Side chains at the interface of a minibinder and a plant 3-oxoacyl-CoA synthase

Target, very-long-chain 3-oxoacyl-CoA synthase from Mesangiospermae (possibly one domain): MLHLCHTTRGLRRKYRCFAVQGSSGSLRTNITTLGPLVLPMSEQLLFFATLMARKLLKMKLKPYIPDFKLAFEHFCIHSGGRAVLDGLEKNLKLSDRHMEPSRMTLYRFGNTSNSSLWYELAYTEAVGRVKKGDRKWQIAFGSGFKCSSAVWKALRTINPAKEKNPWMNEIHQFPVEVPKVSTI

Starting minibinder, 69 residues: DPYEPVIINFKVDGVPAVPVDYMEKEDAKATRKKLKSMSPKERAAFVRKILRDNFGPVSPGVNIEVIVN

Predicted structure:
Amino acid sequence: MLHLCHTTRGLRRKYRCFAVQGSSGSLRTNITTLGPLVLPMSEQLLFFATLMARKLLKMKLKPYIPDFKLAFEHFCIHSGGRAVLDGLEKNLKLSDRHMEPSRMTLYRFGNTSNSSLWYELAYTEAVGRVKKGDRKWQIAFGSGFKCSSAVWKALRTINPAKEKNPWMNEIHQFPVEVPKVSTI
Amino acid sequence: DPYEPVIINFKVDGVPAVPVDYMEKEDAKATRKKLKSMSPKERAAFVRKILRDNFGPVSPGVNIEVIVN
């Protein structure tokens, strides 16, 4: 878990990163820690204003869920199954394109623990979507139900033709439509 | 290899975090020496600048504490 930013030297030359480690059951802790560090000030002010209205003025407002799509261009979710991906897609209001690296990695390779993380990073590069300055949010669940986040910033635009990448032999076949759960 | 990481352990409102910065060996050495001479407040400002320069605006209300080893 703490090793998300301690990747190979090759990744460190393409990206700058930081990681946040949460306690068991603390995806919310990861989100509340990252928000003030990565969200634009307008989004931070909206969250704070809503919190103050609810707490100090006792107004009956819905909790504001920050729009993390304003902070990140890429989302990489390391999980053991579809249910976590579906839940995060719903809660963070992510598009099919945002979910694509995670869903394609789960489809192609299944749950391969730490290997899933590398395949998701490699997918975003192989499809040619990583531009200089792009920010990636990696969400990993470890033993003891601890949740960790790593935030990556691309130091340059990645040219998939110039990098070794496990997806390159087959990337042209992706994305695929993932079969839905069977009904009765 | 002329590059090596400068790893700064810090907490964000009590939650452990680790920035990784990869720089030329001479710059990394100078940065580590500079950090060693800083006060706790100066180290927090240093980390705040790294976060602001790379990832997004950092809320003034966030407490950053640098962990020195």

The site centred on a target strand running from Arg16 to Val20, which paired with the binder's second strand through backbone hydrogen bonds. Nearby lay the target's basic residues Arg9, Arg12 and Arg13. The binder's second helix faced target Phe18, Val151 and Lys153, and the loop after it crossed the target segment from Pro36 to Gln44.

All structures and binding effects here, however plausible, were computed and never measured. Every replacement was made in the binder, and each variant was compared with the parent sequence, the best design up to that point.

1. Introduced into the parent sequence, phenylalanine 55 to tryptophan and valine 58 to methionine produced a predicted loss in binding. The variant could not be placed reliably on the target. Binder Phe55, in the second helix, had nestled among target Arg16, Cys17, Phe18, Val151 and Lys153, while the loop residue Val58 only grazed target Pro36 and Leu37. The larger indole may have fitted poorly, although the two effects could not be separated. The parent was kept.

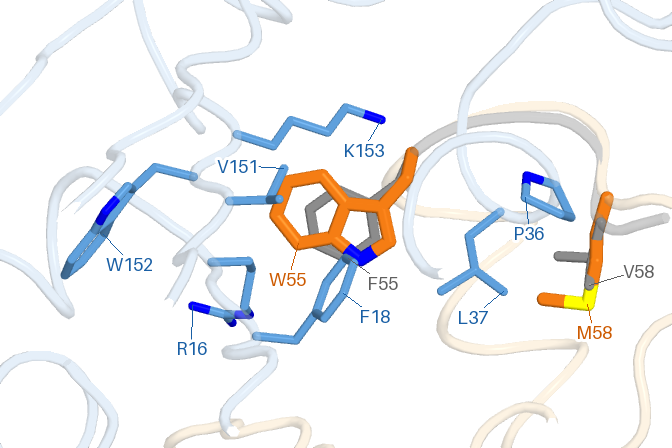
Phenylalanine 55 to tryptophan and valine 58 to methionine near target Phe18, Leu37 and Val151, with old side chains gray, new ones orange and target residues blue. The close-ups each come from a single predicted structure, whose polar contacts are dashed; only those that persist from model to model count as bonds in the text.

2. For the variant with asparagine 54 to aspartate and proline 57 to valine, predicted affinity declined sharply. No dependable model of the complex emerged. Binder Asn54 had hydrogen-bonded to target Arg16, and Pro57 had rested on target Leu39, Pro40 and Met41, its backbone bonded to Gln44. Aspartate would seem a natural partner for arginine, but any benefit was perhaps outweighed by losing the proline ring, which restrains a loop. Neither replacement was retained.

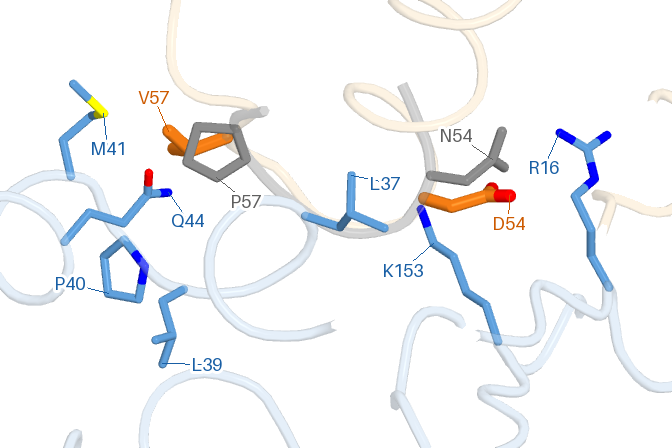
Asparagine 54 to aspartate and proline 57 to valine, with target Arg16, Leu39, Pro40 and Met41.

3. For predicted binding, the combination of valine 18 to threonine, tyrosine 22 to aspartate and serine 59 to asparagine was beneficial. On the binder's pairing strand, Thr18 preserved the backbone bond to target Ala19, and Asp22 added a salt bridge to target Arg12, against which tyrosine had simply leaned. In the loop, Asn59 stayed on target Pro36 and gained a hydrogen bond to Gln44. The new polar contacts may have helped, but no single replacement could be credited. All three entered the parent sequence.

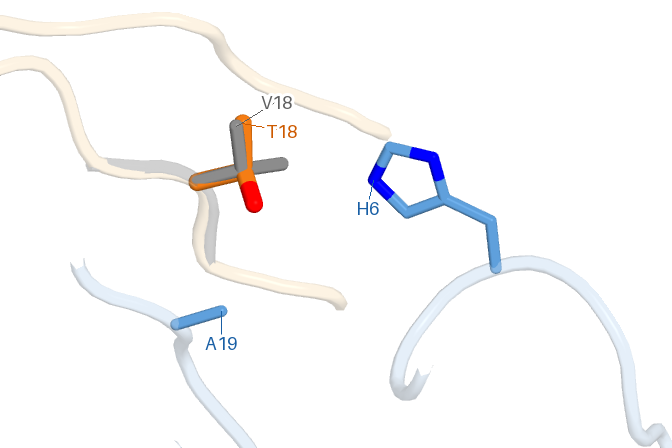
Valine 18 to threonine beside target His6 and Ala19.

4. Under isoleucine 7 to threonine, valine 15 to isoleucine and valine 58 to isoleucine, predicted binding was much worse. The model gave no trustworthy arrangement of the two proteins. In the starting complex, binder Ile7 on the first strand had touched target His6, Val15 on the second had touched Thr33, and Val58 had made little contact. These peripheral contacts did not explain so large a loss, and the parent stood.

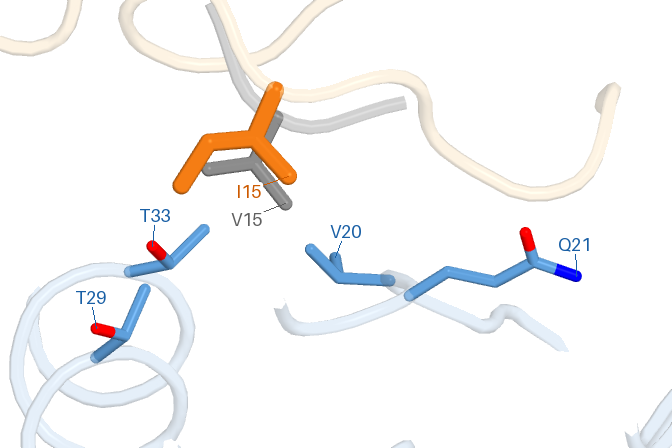
Valine 15 to isoleucine near target Val20, Gln21 and Thr33.

5. Modelling proline 19 to tyrosine with asparagine 59 to serine suggested much better binding. Binder Pro19 had scarcely reached target Cys17 and Phe18, whereas Tyr19 lay against Arg16 and Phe18 and hydrogen-bonded to Arg16. Ser59 held on to target Pro36 but gave up the bond to Gln44. Tyrosine was the likelier source of the gain, since its ring suits both aromatic and arginine neighbours, and it fits a regular strand better than proline does. Both replacements were carried forward.

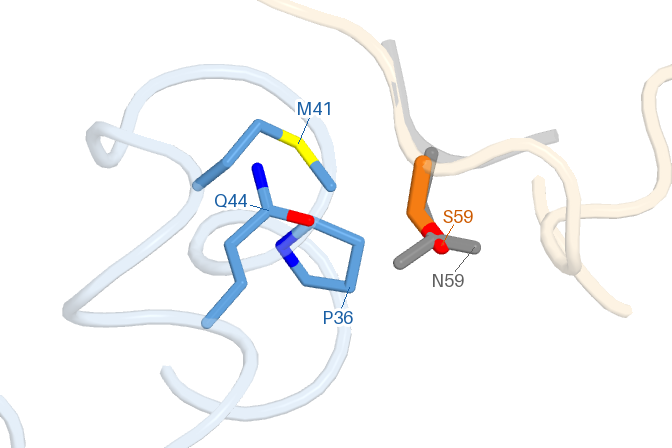
Asparagine 59 to serine, with target Pro36, Met41 and Gln44.

6. Introduced together, valine 15 to leucine, aspartate 22 to tyrosine and proline 60 to methionine produced essentially no net change in predicted binding. Binder Leu15 reached target Ser23 as well as Thr33, and loop position 60 made no lasting contact with either side chain. Tyr22 still lay against target Arg12, but the salt bridges to Arg12 and Arg13 disappeared, as did those from binder Asp1 to target Arg9 and Arg13. Added packing may have offset the lost charge pairs. The parent was unchanged.

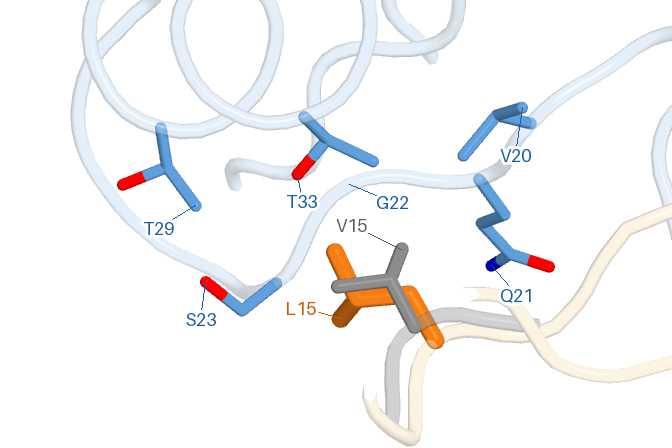
Valine 15 to leucine near target Ser23 and Thr33.

7. For the variant with glycine 56 to tyrosine and serine 59 to aspartate, predicted affinity fell steeply. Binder Tyr56 found new contacts with target Leu39 and Pro40, but Asp59 met Met41 and lacked serine's backbone bond to Pro36. Binder Phe55 also lost target Arg16, Cys17 and its backbone bond to Arg135. Glycine permits turns that other residues resist, so replacing it just after the helix may have distorted the loop and shifted Phe55. The variant was discarded.

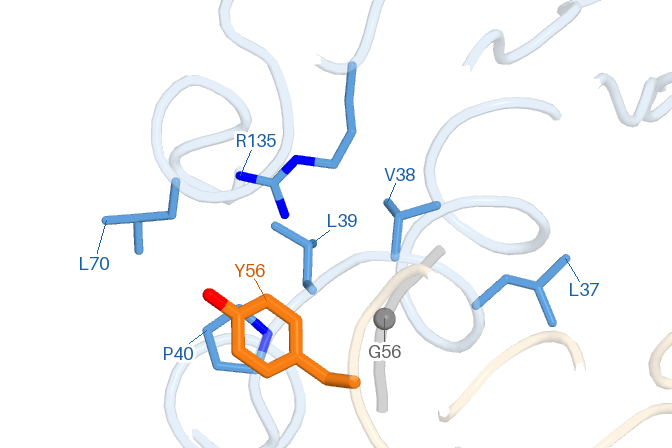
Glycine 56 to tyrosine, with target Leu39, Pro40 and Arg135.

8. For predicted binding, valine 20 to phenylalanine with asparagine 54 to tyrosine was strongly detrimental. The binder's position on the target became uncertain. Binder Val20 had contacted target Cys5 and paired its backbone with Cys17, while Asn54 had engaged Arg16. Either aromatic ring could have crowded the paired strands, and the asparagine's hydrogen bond may also have been missed. The parent was kept.

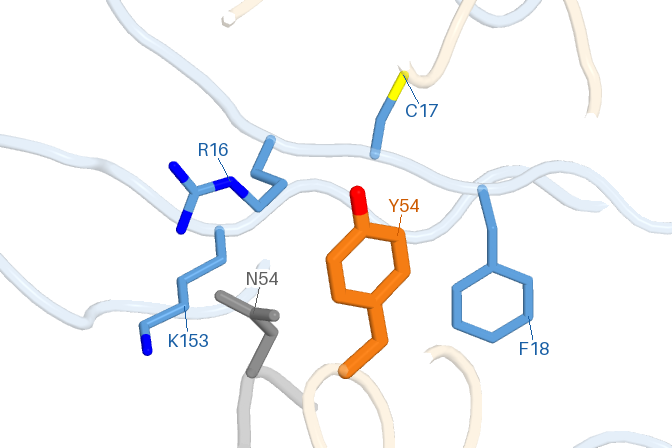
Asparagine 54 to tyrosine, laid onto the parent's pose near target Arg16 and Lys153.

9. Under alanine 17 to serine, leucine 51 to tyrosine and proline 57 to lysine, predicted binding was far worse. On the pairing strand, binder Ser17 only brushed target Val20, which alanine had packed against. In the helix, Tyr51 kept target Phe18 and added Leu37. Lys57, however, lost proline's contacts with target Leu39, Pro40 and Met41 and the backbone bond to Gln44. Placing polar side chains at two nonpolar patches probably cost more than the tyrosine returned. Nothing was carried forward.

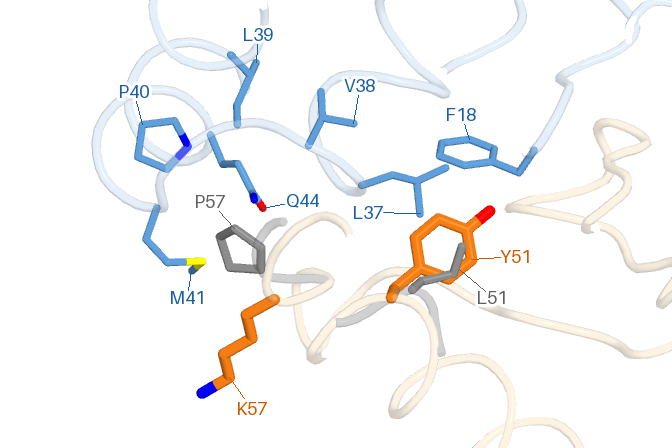
Proline 57 to lysine and leucine 51 to tyrosine, with target Phe18, Leu37, Pro40 and Met41.

10. Modelling leucine 51 to alanine with phenylalanine 55 to glutamate suggested much poorer binding. No convincing complex was obtained. Both original binder side chains had covered target Phe18 from the second helix. Alanine presumably left a gap, while glutamate would have put a charge near target Phe18 and Val151, a cost that neighbouring Arg16 and Lys153 apparently could not repay. The parent stood.

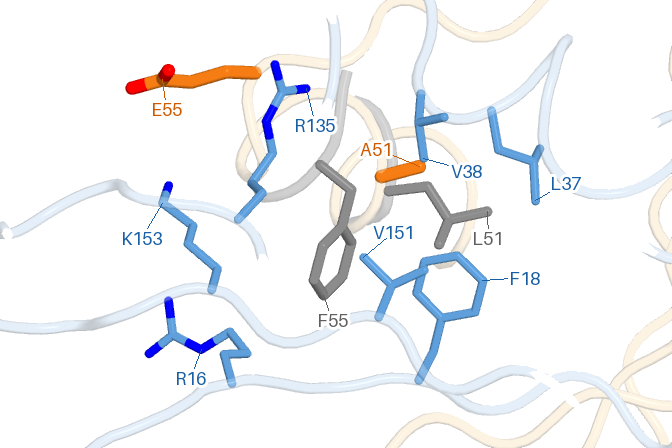
Phenylalanine 55 to glutamate and leucine 51 to alanine, laid onto the parent's pose near target Phe18 and Val151.

11. Introduced into the parent sequence, leucine 51 to phenylalanine and proline 57 to tyrosine produced a loss in predicted binding. Binder Phe51 touched target Leu37 in addition to Phe18. Tyr57 lay on target Met41 and Gln44 but lacked the contacts with Leu39 and Pro40 and the backbone bond. Binder Asn54 gained target Lys153, while Phe55 traded Arg16 and Cys17 for Val38. The larger rings seemed to have shifted the helix and loop into a poorer fit, and both were dropped.

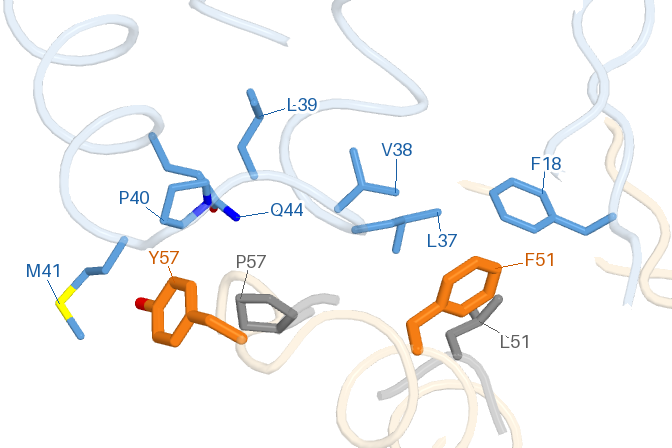
Proline 57 to tyrosine and leucine 51 to phenylalanine, with target Phe18, Leu37, Met41 and Gln44.

12. For the variant with isoleucine 7 to phenylalanine and proline 57 to leucine, predicted affinity declined. Binder Ile7 had no persistent target contact in this parent, and Phe7 merely skimmed target Cys5. Leu57 preserved the backbone bond to target Gln44 but left Leu39, Pro40 and Met41. Since leucine is also nonpolar, proline's compact shape probably mattered more than hydrophobicity alone. The parent was retained.

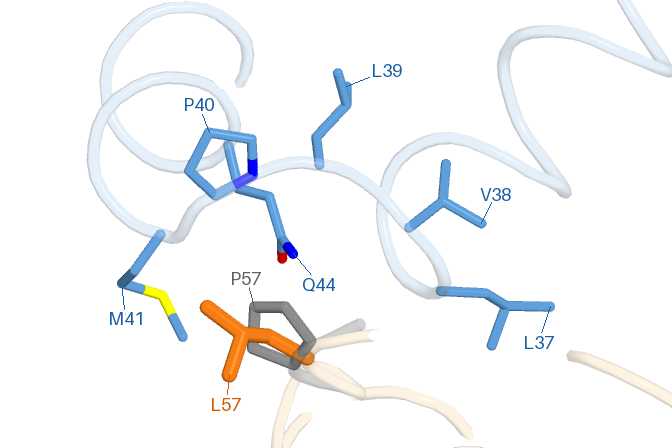
Proline 57 to leucine beside target Leu39, Pro40, Met41 and Gln44.

13. For predicted binding, the combination of alanine 17 to glutamine, tyrosine 19 to glutamine and phenylalanine 55 to tyrosine was severely detrimental. The variant had no well-defined placement. It removed the ring of binder Tyr19 from target Arg16 and Phe18, brought a polar amide to the position facing target Val20, and added a hydroxyl to the closely surrounded Phe55. Any of these could have been responsible, and none was kept.

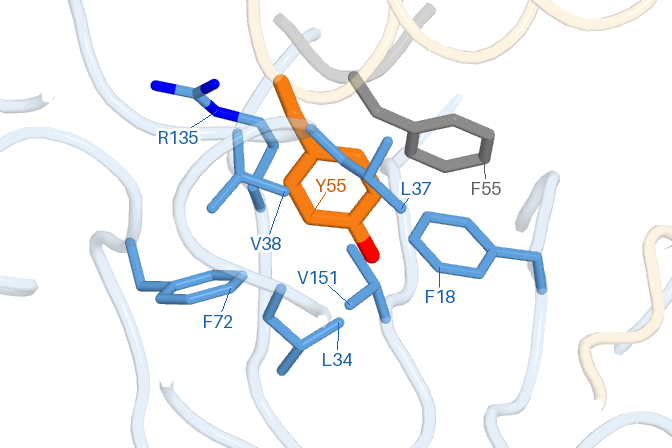
Phenylalanine 55 to tyrosine, laid onto the parent's pose near target Phe18, Arg135 and Val151.

14. Under alanine 17 to leucine and aspartate 22 to tyrosine, predicted binding was better. Where binder Ala17 had touched only target Val20, Leu17 spread across Phe18, Ala19, Val20 and Thr33. Tyr22 exchanged the salt bridges to target Arg12 and Arg13 for a hydrogen bond to the backbone of His6, while still lying against Arg12. That same replacement had brought no net gain in variant 6, so leucine filling a largely nonpolar space was the more probable cause. Both joined the parent sequence.

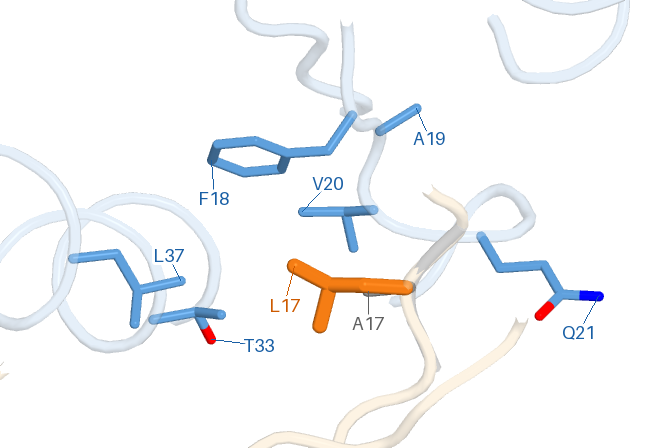
Alanine 17 to leucine, with target Phe18, Ala19, Val20 and Thr33.

15. Modelling threonine 18 to valine, tyrosine 22 to aspartate and isoleucine 67 to methionine suggested roughly unchanged binding. Binder Val18 kept the backbone bond to target Ala19 and touched Gln21 in place of Leu2. Asp22 recovered the salt bridges to target Arg12 and Arg13 at the expense of the His6 bond, and position 67 remained without a regular target partner. The alternatives at binder positions 18 and 22 thus appeared comparable. The parent stayed as it was.

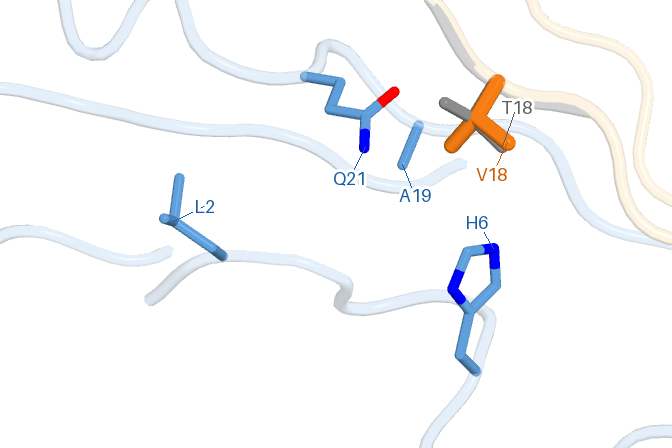
Threonine 18 to valine near target Leu2, Ala19 and Gln21.

16. Introduced together, tyrosine 3 to leucine, tyrosine 19 to valine and proline 57 to tyrosine produced a large predicted loss in binding. On the binder's first strand, Leu3 lost tyrosine's packing and hydrogen bond with target Arg13. Val19 kept target Phe18 but no longer reached Arg16. Tyr57 again missed target Leu39 and Pro40, although this time the backbone bond to Gln44 survived. Losses across the whole site probably added up, and the variant was set aside.

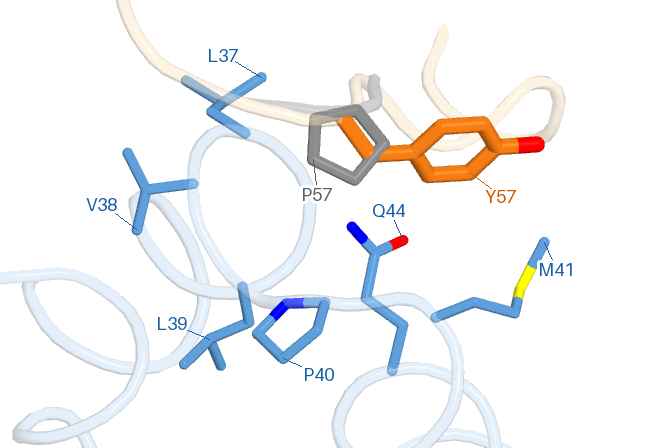
Proline 57 to tyrosine beside target Leu39, Pro40, Met41 and Gln44.

The best design overall was variant 14, with a confidently modelled interface and much better predicted binding than the start. It differed from the start by alanine 17 to leucine, valine 18 to threonine and proline 19 to tyrosine, since positions 22 and 59 had reverted.

Final sequence: DPYEPVIINFKVDGVPLTYVDYMEKEDAKATRKKLKSMSPKERAAFVRKILRDNFGPVSPGVNIEVIVN

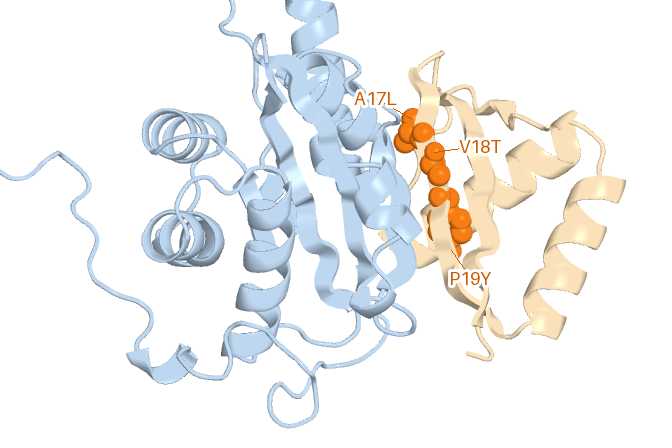
The whole final complex, with the target pale blue, the binder pale orange and side chains that differ from the start as orange spheres.

For this target, the predictions favored a binder strand paired with target Cys17, Ala19 and Gln21, carrying nonpolar leucine at binder position 17 and tyrosine at 19 to span target Arg16 and Phe18. The target's arginines were met by binder Asp1, Tyr3, Asp21 and Asn54. Binder position 22 accepted tyrosine or aspartate, and position 18 threonine or valine.

They also favored binder Leu51 and Phe55 over target Phe18, followed by a loop with Gly56, Pro57 against target Leu39 to Met41, and serine or asparagine at 59 on target Pro36. Every variant that altered Leu51, Asn54, Phe55 or Pro57 had poorer predicted binding, though none changed one of them alone. With that caution, the predictions argued against replacing these residues, against polar side chains at binder position 17, against aromatic bulk at 20 or 56, and against removing the ring at 19.